User: The target is nitrogen regulatory protein P-II from Betaproteobacteria: MKFSAVVLIIPEEDENRAVGILKHAGATGLTILKGKGLRHNERKTFLGLGLERKESVLLCVVEKQLAMRILRSVKTEMKLDEPGGGLAFSLPLGSVVGIGLAQMQAFRREVEEDL

The starting design is a 94-residue minibinder: SKFEITPEEERQAEEIAEEVMDEGLEALLEALERLSGMEEKGERSPQSNFRILIFALADVFAPDSGDGDAEEIVEALEEQLEALEEQLERFANS

Modelled complex:
């Protein structure tokens, strides 16, 4: 059986909406990194959200097919294709033996095609 | 603890965190490709890659929390993974 960690990095003000989307898509366990921004204060933000805006990082472990469904849902509902909207990806856990650049590119195409 | 990060993994996480703080999204994508490549070669397990990534993300996005929060997050996600595996085994056997 194949599992993935789903990682979502989004503006802090979107955190509650992101939680709702993830739960409706079927995520049952959700962990949130609550940060004060990047460690080095000369850097603005990871997502380019302006000097004073912060990111939230949301994480869950799900089965691989559910992970793909979650990524499609958050891409659409949070408009991740737009600049500053956020980043979502998955990392294999358990019995998955690897992800290469071609696999990551194919995953991105698959997410875009389903939206 | 059973999900303790090794010194080598911690060093990798610190390198990734510094790269992400310097270069942002591009550095994160390159780090993910690098971790995936090592897993494909059998040089690093998926669980090791996961620990490295979680510690790097905690360092970048929650630096005042330190290693303790990253360890708790890894442990919580391991519990979620075990529960999901048990659930799927029951479903597959029904």
């Amino acid at each position: 059986m194949k599992f993935s960690a789903v990682v979502l990095i989004i503006p802090e003000e979107d955190e509650n909406r992101a939680v709702g989307i993830l739960k409706h898509a079927g995520a049952t366990g959700l962990t949130i990194l609550k940060g004060k921004g990047l460690r080095h204060n000369e850097r603005k933000t990871f997502l380019g959200l302006g000097l004073e805006r912060k990111e939230s990082v949301l994480l869950c472990v799900v089965e691989k097919q559910l992970a793909m469904r979650i990524l499609r849902s958050v891409k659409t509902e949070m408009k991740l294709d737009e600049p500053g909207g956020g980043l979502a990806f998955s990392l294999p856990l358990g019995s998955v033996v690897g992800i290469g650049l071609a696999q990551m590119q194919a995953f991105r195409r698959e997410v875009e095609e389903d939206l | 603890s059973k999900f303790e990060i090794t010194p080598e993994e911690e060093r990798q996480a610190e390198e990734i965190a510094e790269e992400v703080m310097d270069e942002g999204l591009e550095a994160l994508l390159e780090a993910l490709e690098r971790l995936s490549g090592m897993e494909e070669k059998g040089e690093r397990s998926p669980q090791s890659n996961f620990r490295i990534l979680i510690f790097a993300l905690a360092d970048v996005f929650a630096p005042d929390s330190g290693d303790g929060d990253a360890e708790e997050i890894v442990e919580a996600l391991e519990e979620q993974l075990e529960a999901l595996e048990e659930q799927l085994e029951r479903f597959a056997n029904s």

How does it sit on the target?

Model: Its helices cover a largely hydrophobic sheet and nearby loops. Binder V20, L25 and L28 gather around target F46, while binder L32, F50 and L53 cover target F89, L91 and L93. Helix 4 runs across target L59, V61 and F3, and binder D22 and D59 form salt bridges with target R43 and R39.

The structures are computed, and every verdict on binding is a prediction from the modeled interface, not a measurement. Each design is compared with the template, meaning the best design so far.

User: What about L32M/L57F? L32 rests on target F89, and L57 grazes target V7, I9, L33 and V57.

Model: The pair is predicted to weaken binding, and no reliable pose emerges. Phenylalanine may be too bulky for that spot on the sheet, but methionine could also contribute.

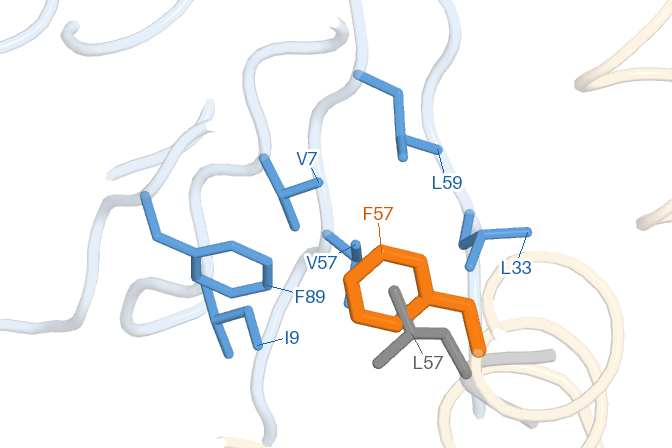
L57F overlaid on the template's pose near target V7, I9, L33 and V57, with the old side chain gray, the new one orange and target residues blue. Throughout, dashed lines are the polar contacts of just the one model drawn; the text counts only contacts that most of the models share.

User: And G37I/N49S? Binder G37 has no stable target contact, and N49 brushes target L91.

Model: This is predicted to be harmless but no help, so the template stays. Neither new residue holds a contact, and binder M21 leaves target R39. Both positions seem peripheral.

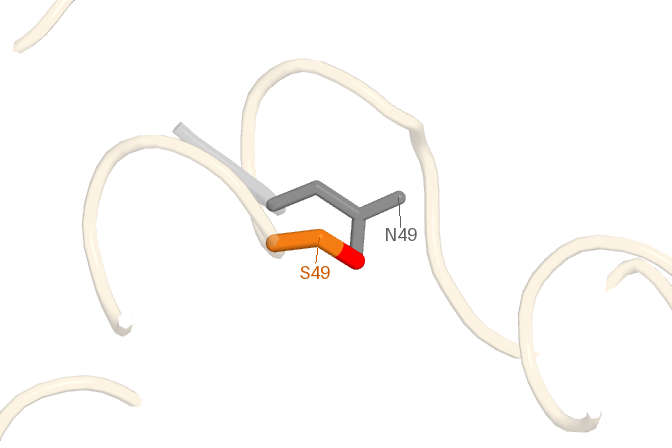
N49S, with no target residue close enough to draw.

User: What does D22E/L25R do? D22 pairs with target R43, and L25 lies against target F46 and L87.

Model: It is predicted to strengthen binding and becomes the template. E22 gives up the salt bridge and only grazes target K44. R25 still packs on target F46, adds a backbone-to-backbone hydrogen bond with it, and hydrogen-bonds to the backbone of target G86. Binder D59 also gains a backbone hydrogen bond with target R39. Arginine plausibly fits because its long stem can pack while its tip reaches a polar partner, though the two mutations are not separated.

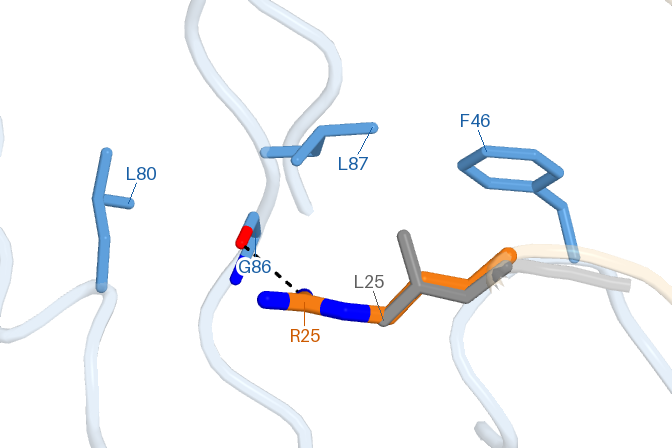
L25R near target F46, G86 and L87, with the old binder overlaid on the new pose.

User: How about I73L/L84F? I73 covers target T31 and L33, and L84 covers target F3, V61 and V62.

Model: That is a poorer predicted binder. L73 keeps the same partners, but F84 trades the valines for target F107 while staying on F3. Binder D59 loses its backbone bond with target R39. The ring may fit against the sheet less well than leucine.

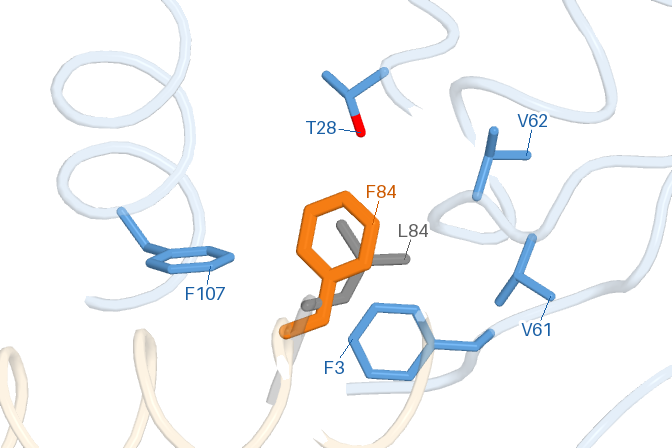
L84F with target F3, V61, V62 and F107.

User: What happens with V20L/R25Y? Both residues touch target F46, and R25 also bonds to the backbone of target G86.

Model: Predicted binding weakens sharply. L20 stays on target F46, but Y25 packs only on target L87, without arginine's hydrogen bonds. Binder L29 loses target L87, and binder D59 and P63 lose contacts with target R39. The added bulk probably unsettles this corner.

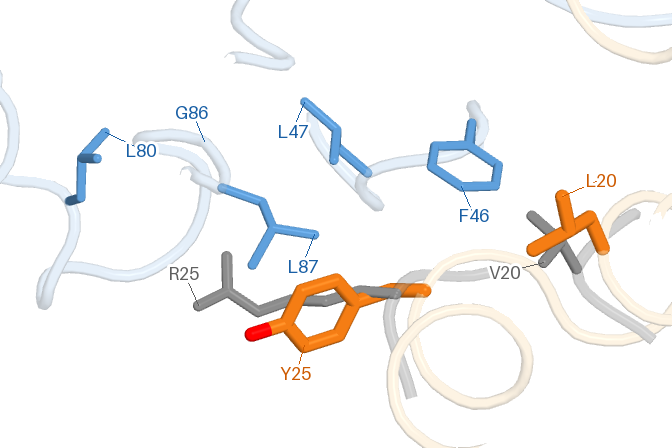
R25Y and V20L with target F46, L47, G86 and L87.

User: And R25P/F91Y? R25 holds target F46 and G86, while F91 lies on target A106 and F107.

Model: These are predicted to be harmful. P25 still touches target F46, but proline has no hydrogen to donate, and the bonds disappear. Y91 moves to target Q103, perhaps because its hydroxyl suits the nonpolar patch less well. Binder L88 gains target F3, while D59 loses its backbone bond.

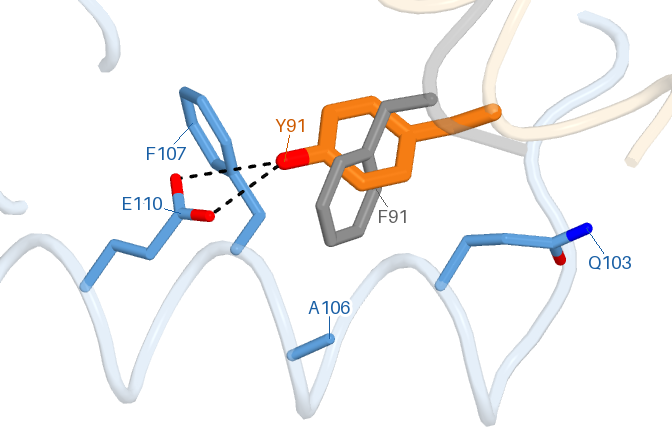
F91Y with target Q103, A106, F107 and E110.

User: What about E23D/R25Y/Q80E? E23 brushes target K44, R25 holds target F46 and G86, and Q80 packs on target G29 and V61, bonding to the V61 backbone.

Model: The combination is predicted to diminish binding. D23 and E80 have no lasting contacts, and Y25 packs on target F46 and L87 without hydrogen bonds. Glutamate lacks glutamine's donor group, so the likely cost is lost bonding to the target backbone at both 25 and 80.

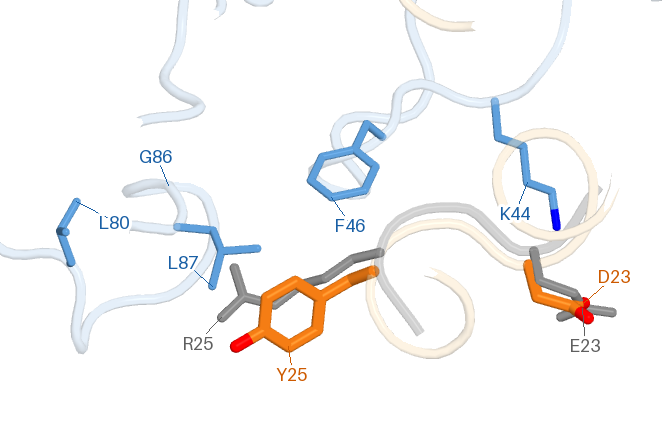
R25Y and E23D with target K44, F46, G86 and L87.

User: How does P63E/D64K fare? In this binder loop, P63 rests on target R39 and D64 grazes target K36.

Model: It is a much poorer predicted binder, with no dependable pose. Removing proline may loosen the loop, and lysine brings positive charge toward a basic stretch of the target.

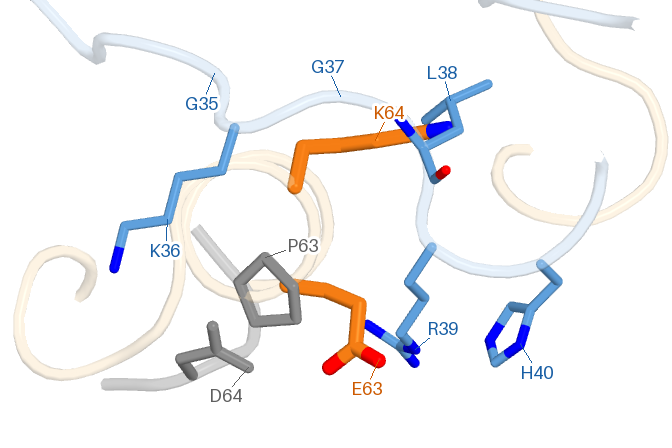
D64K and P63E overlaid on the template's pose beside target residues G35 through H40.

User: And M21K/L88A? M21 touches target R39, and L88 touches target M1, V96, I99 and F107.

Model: Together they are predicted to boost binding, so this becomes the template. K21 packs on target H40, and their backbones hydrogen-bond. A88 retains target V96 and F107, while binder D59 and P63 lose contacts with target R39. The new backbone pairing may outweigh those losses, or alanine may let helix 4 settle more comfortably.

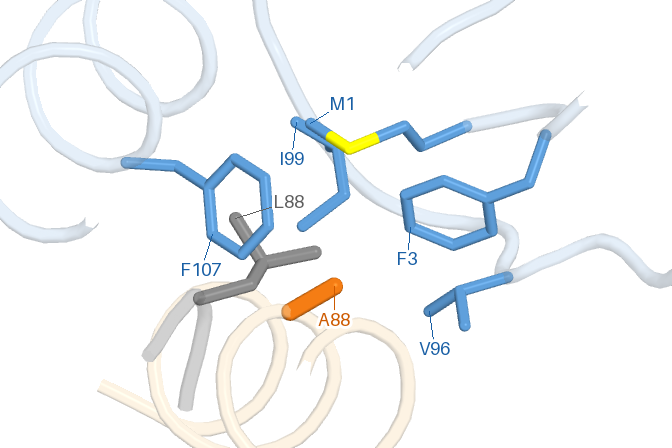
L88A with target M1, F3, V96, I99 and F107.

User: What does L32Y/L57W/Q80T do? L32 sits on target F89, L57 skims the sheet around target V7, and Q80 holds target G29 and V61.

Model: It is predicted to be very harmful, and the pose becomes uncertain. As with L57F, a ring at 57 may crowd the sheet. Tyrosine also adds bulk, and threonine may be too short to replace glutamine.

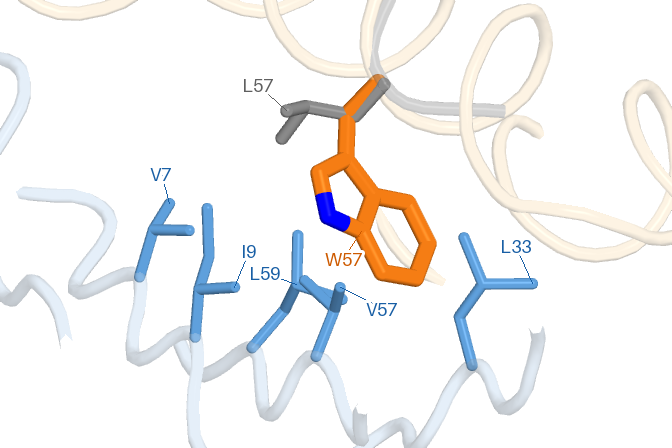
L57W overlaid on the template's pose near target V7, I9, L33, V57 and L59.

User: How about L32W/F50I/V60Y? L32 meets target F89, F50 meets target A5 and L93, and V60 meets target G37.

Model: These are predicted to weaken binding greatly. W32 spreads over target F89 and L91, I50 exchanges target A5 for L91, and Y60 moves to target F46. Binder P63 picks up target G37. Contacts remain plentiful, so the trouble may be shape, including the loss of phenylalanine's reach to A5.

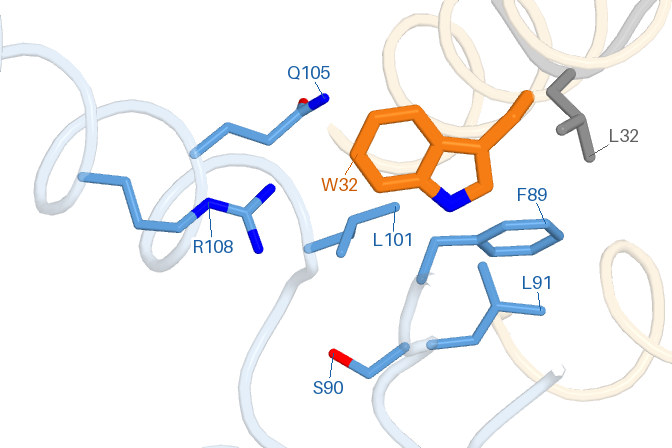
L32W with target F89, S90, L91 and R108.

User: And I73T/E85D? I73 lies on target T31 and L33, and E85 on target F3 and V96.

Model: This makes a poorer predicted binder, and the pose shifts. T73 keeps both partners, though it is more polar. D85 leaves target F3 and only skims V96, suggesting that glutamate's longer stem provides useful packing.

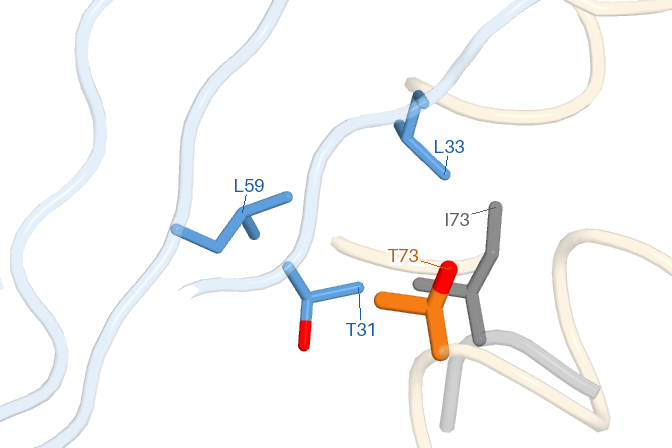
I73T with target T31, L33 and L59.

User: What about F61L/Q80E? F61 nestles among target I9, G37, F46, E55 and V57, and Q80 holds target G29 and V61.

Model: Predicted binding falls steeply, and the binder moves. L61 gains a backbone hydrogen bond with target K36 but packs only on target V57. E80 loses its hydrogen bond and merely brushes target T28, G29 and V61. Leucine probably cannot fill the ring's pocket, and glutamate again makes a poor substitute for glutamine.

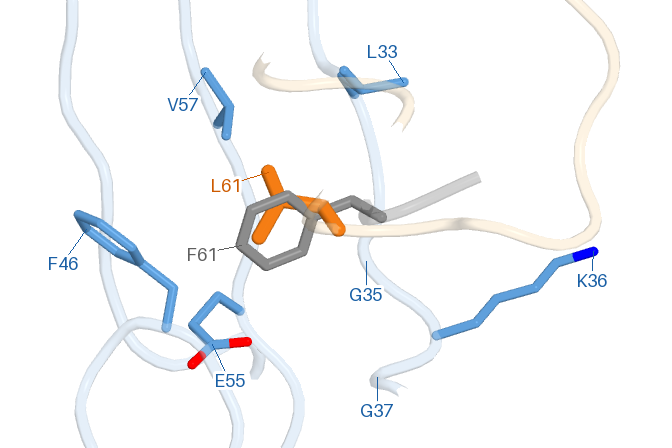
F61L with target K36, G37, F46, E55 and V57.

User: How does E22L/E39R do? E22 lightly touches target H40 and N41, and binder E39 grazes target P92.

Model: It is predicted to diminish binding. Yet L22 makes a backbone hydrogen bond with target R39, and the binder's new R39 packs on target P92. Binder R25 and F61 also gain contacts with target F46 and G35, respectively. The contacts do not explain the decline, though nearby target arginines might repel the added positive charge.

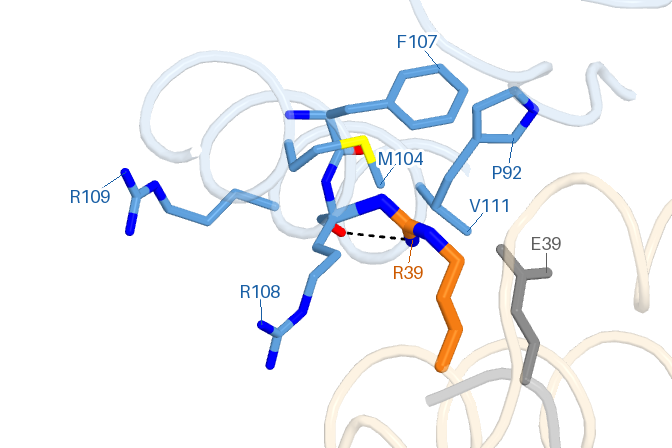
E39R with target P92, F107, R108 and R109.

User: And L53Y/S94R? L53 covers target F89 and L91, while S94 brushes target Q103.

Model: The pair is predicted to be harmful. Y53 keeps only target L91, and R94 finds no steady partner, although binder R25 and F61 make the same gains as in the previous design. Tyrosine may be too large or polar for leucine's place.

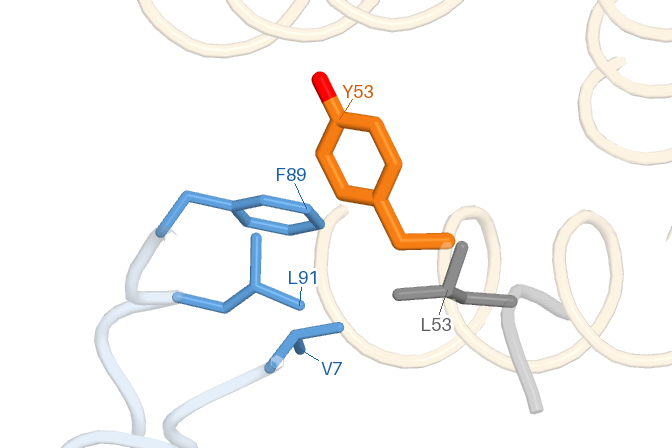
L53Y with target V7, F89 and L91.

User: What happens with P46R/L53E? Binder P46 sits on target L93, and L53 on target F89 and L91.

Model: This is a far poorer predicted binder, without a trustworthy pose. Both mutations put charge against a hydrophobic surface, where shedding water is probably costly.

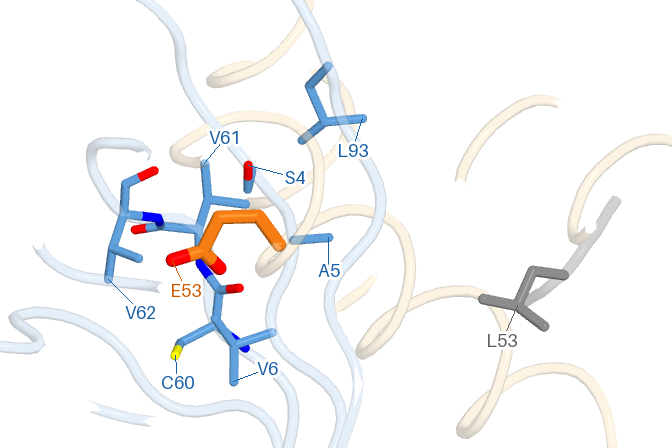
L53E overlaid on the template's pose, with target A5, C60, V61 and L93.

User: How about L29A/F50W/L57F? L29 touches target L87, F50 touches target A5 and L93, and L57 skims the sheet around target V7.

Model: They are predicted to weaken binding severely, and no pose is reliable. Alanine likely removes packing while the larger rings crowd the sheet. Every design with an aromatic at 57 so far lacks a clear pose, though each carries other mutations.

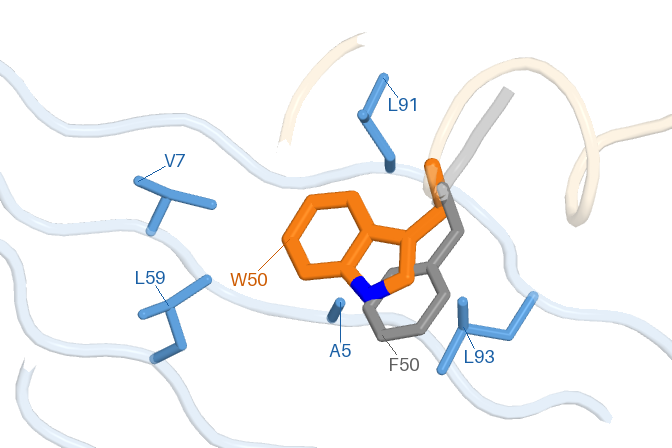
F50W with target A5, V7, L59, L91 and L93.

User: And L29I/E39D/F61L? L29 rests on target L87, E39 grazes target P92, and F61 fills the pocket by target I9, F46 and V57.

Model: Predicted binding is greatly diminished, and the pose changes. I29 only grazes target L87, and D39 stays marginal. L61 again bonds to the backbone of target K36 but loses the pocket packing, while binder Q80 gains a hydrogen bond to target T31. Both F61L designs fare badly with different accompanying mutations, which suggests the ring matters.

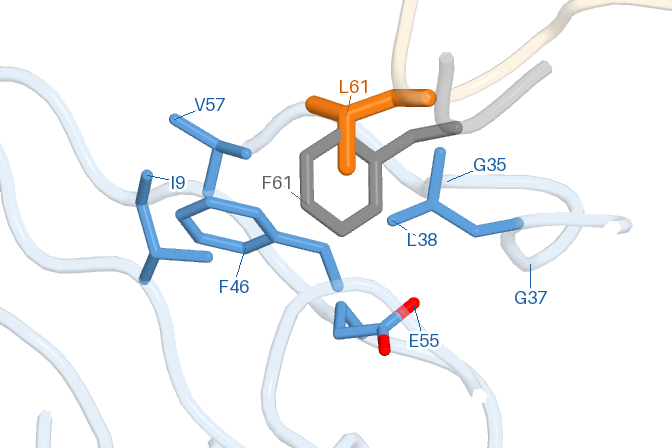
F61L with target I9, G37, F46, E55 and V57.

User: What does Q47E/L77M/Q87R do? Q47 brushes target L93 and G94, L77 covers target L59, C60 and V61, and Q87 lies on target F107.

Model: It is predicted to be helpful and becomes the template. E47 only grazes target G94, M77 keeps leucine's partners, and binder I73 loses target L33. R87 stays on target F107, packs on E110 and forms salt bridges with E110 and D114. Matching this acidic helix face is the likeliest benefit, though no design isolates it.

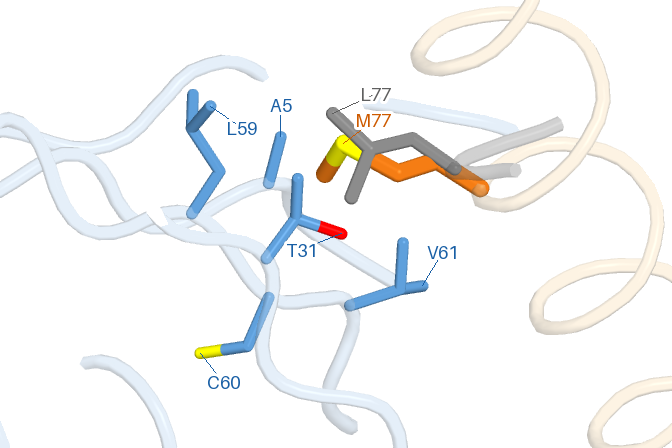
L77M with target A5, T31, L59, C60 and V61.

User: Which design is best overall, and what does this target want?

Model: The best carries M21K/D22E/L25R/Q47E/L77M/Q87R/L88A: SKFEITPEEERQAEEIAEEVKEEGREALLEALERLSGMEEKGERSPESNFRILIFALADVFAPDSGDGDAEEIVEAMEEQLEALEERAERFANS

It is a far better predicted binder than the start, with a confidently modeled interface.

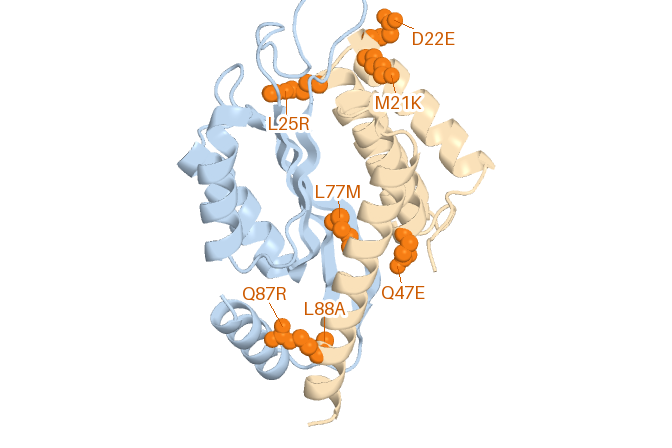
The final complex, with the target pale blue, the binder pale orange and side chains that differ from the start as orange spheres.

The predictions favor a close-fitting hydrophobic center. That means binder F61 in the pocket by target I9, F46 and V57, F50 over target A5 and L93, and leucines at 29, 32 and 53 against target L87, F89 and L91. On helix 4, binder M77, L81 and L84 cover the patch around target F3 and V61, and F91 lies on target F107. Alanine suffices at 88.

At the edges they favor long polar side chains: binder K21 against target H40, R25 and Q80 bonding to the target backbone, E85 packing on target F3 and V96, and R87 pairing with target E110 and D114.

They disfavor aromatics at binder 25, 32, 57 and 84, charge at 46 and 53, glutamate at 80, a smaller residue at 61, and replacing the loop pair P63 and D64. Because the mutations come in groups, these preferences are inferences, firmest where different combinations agree.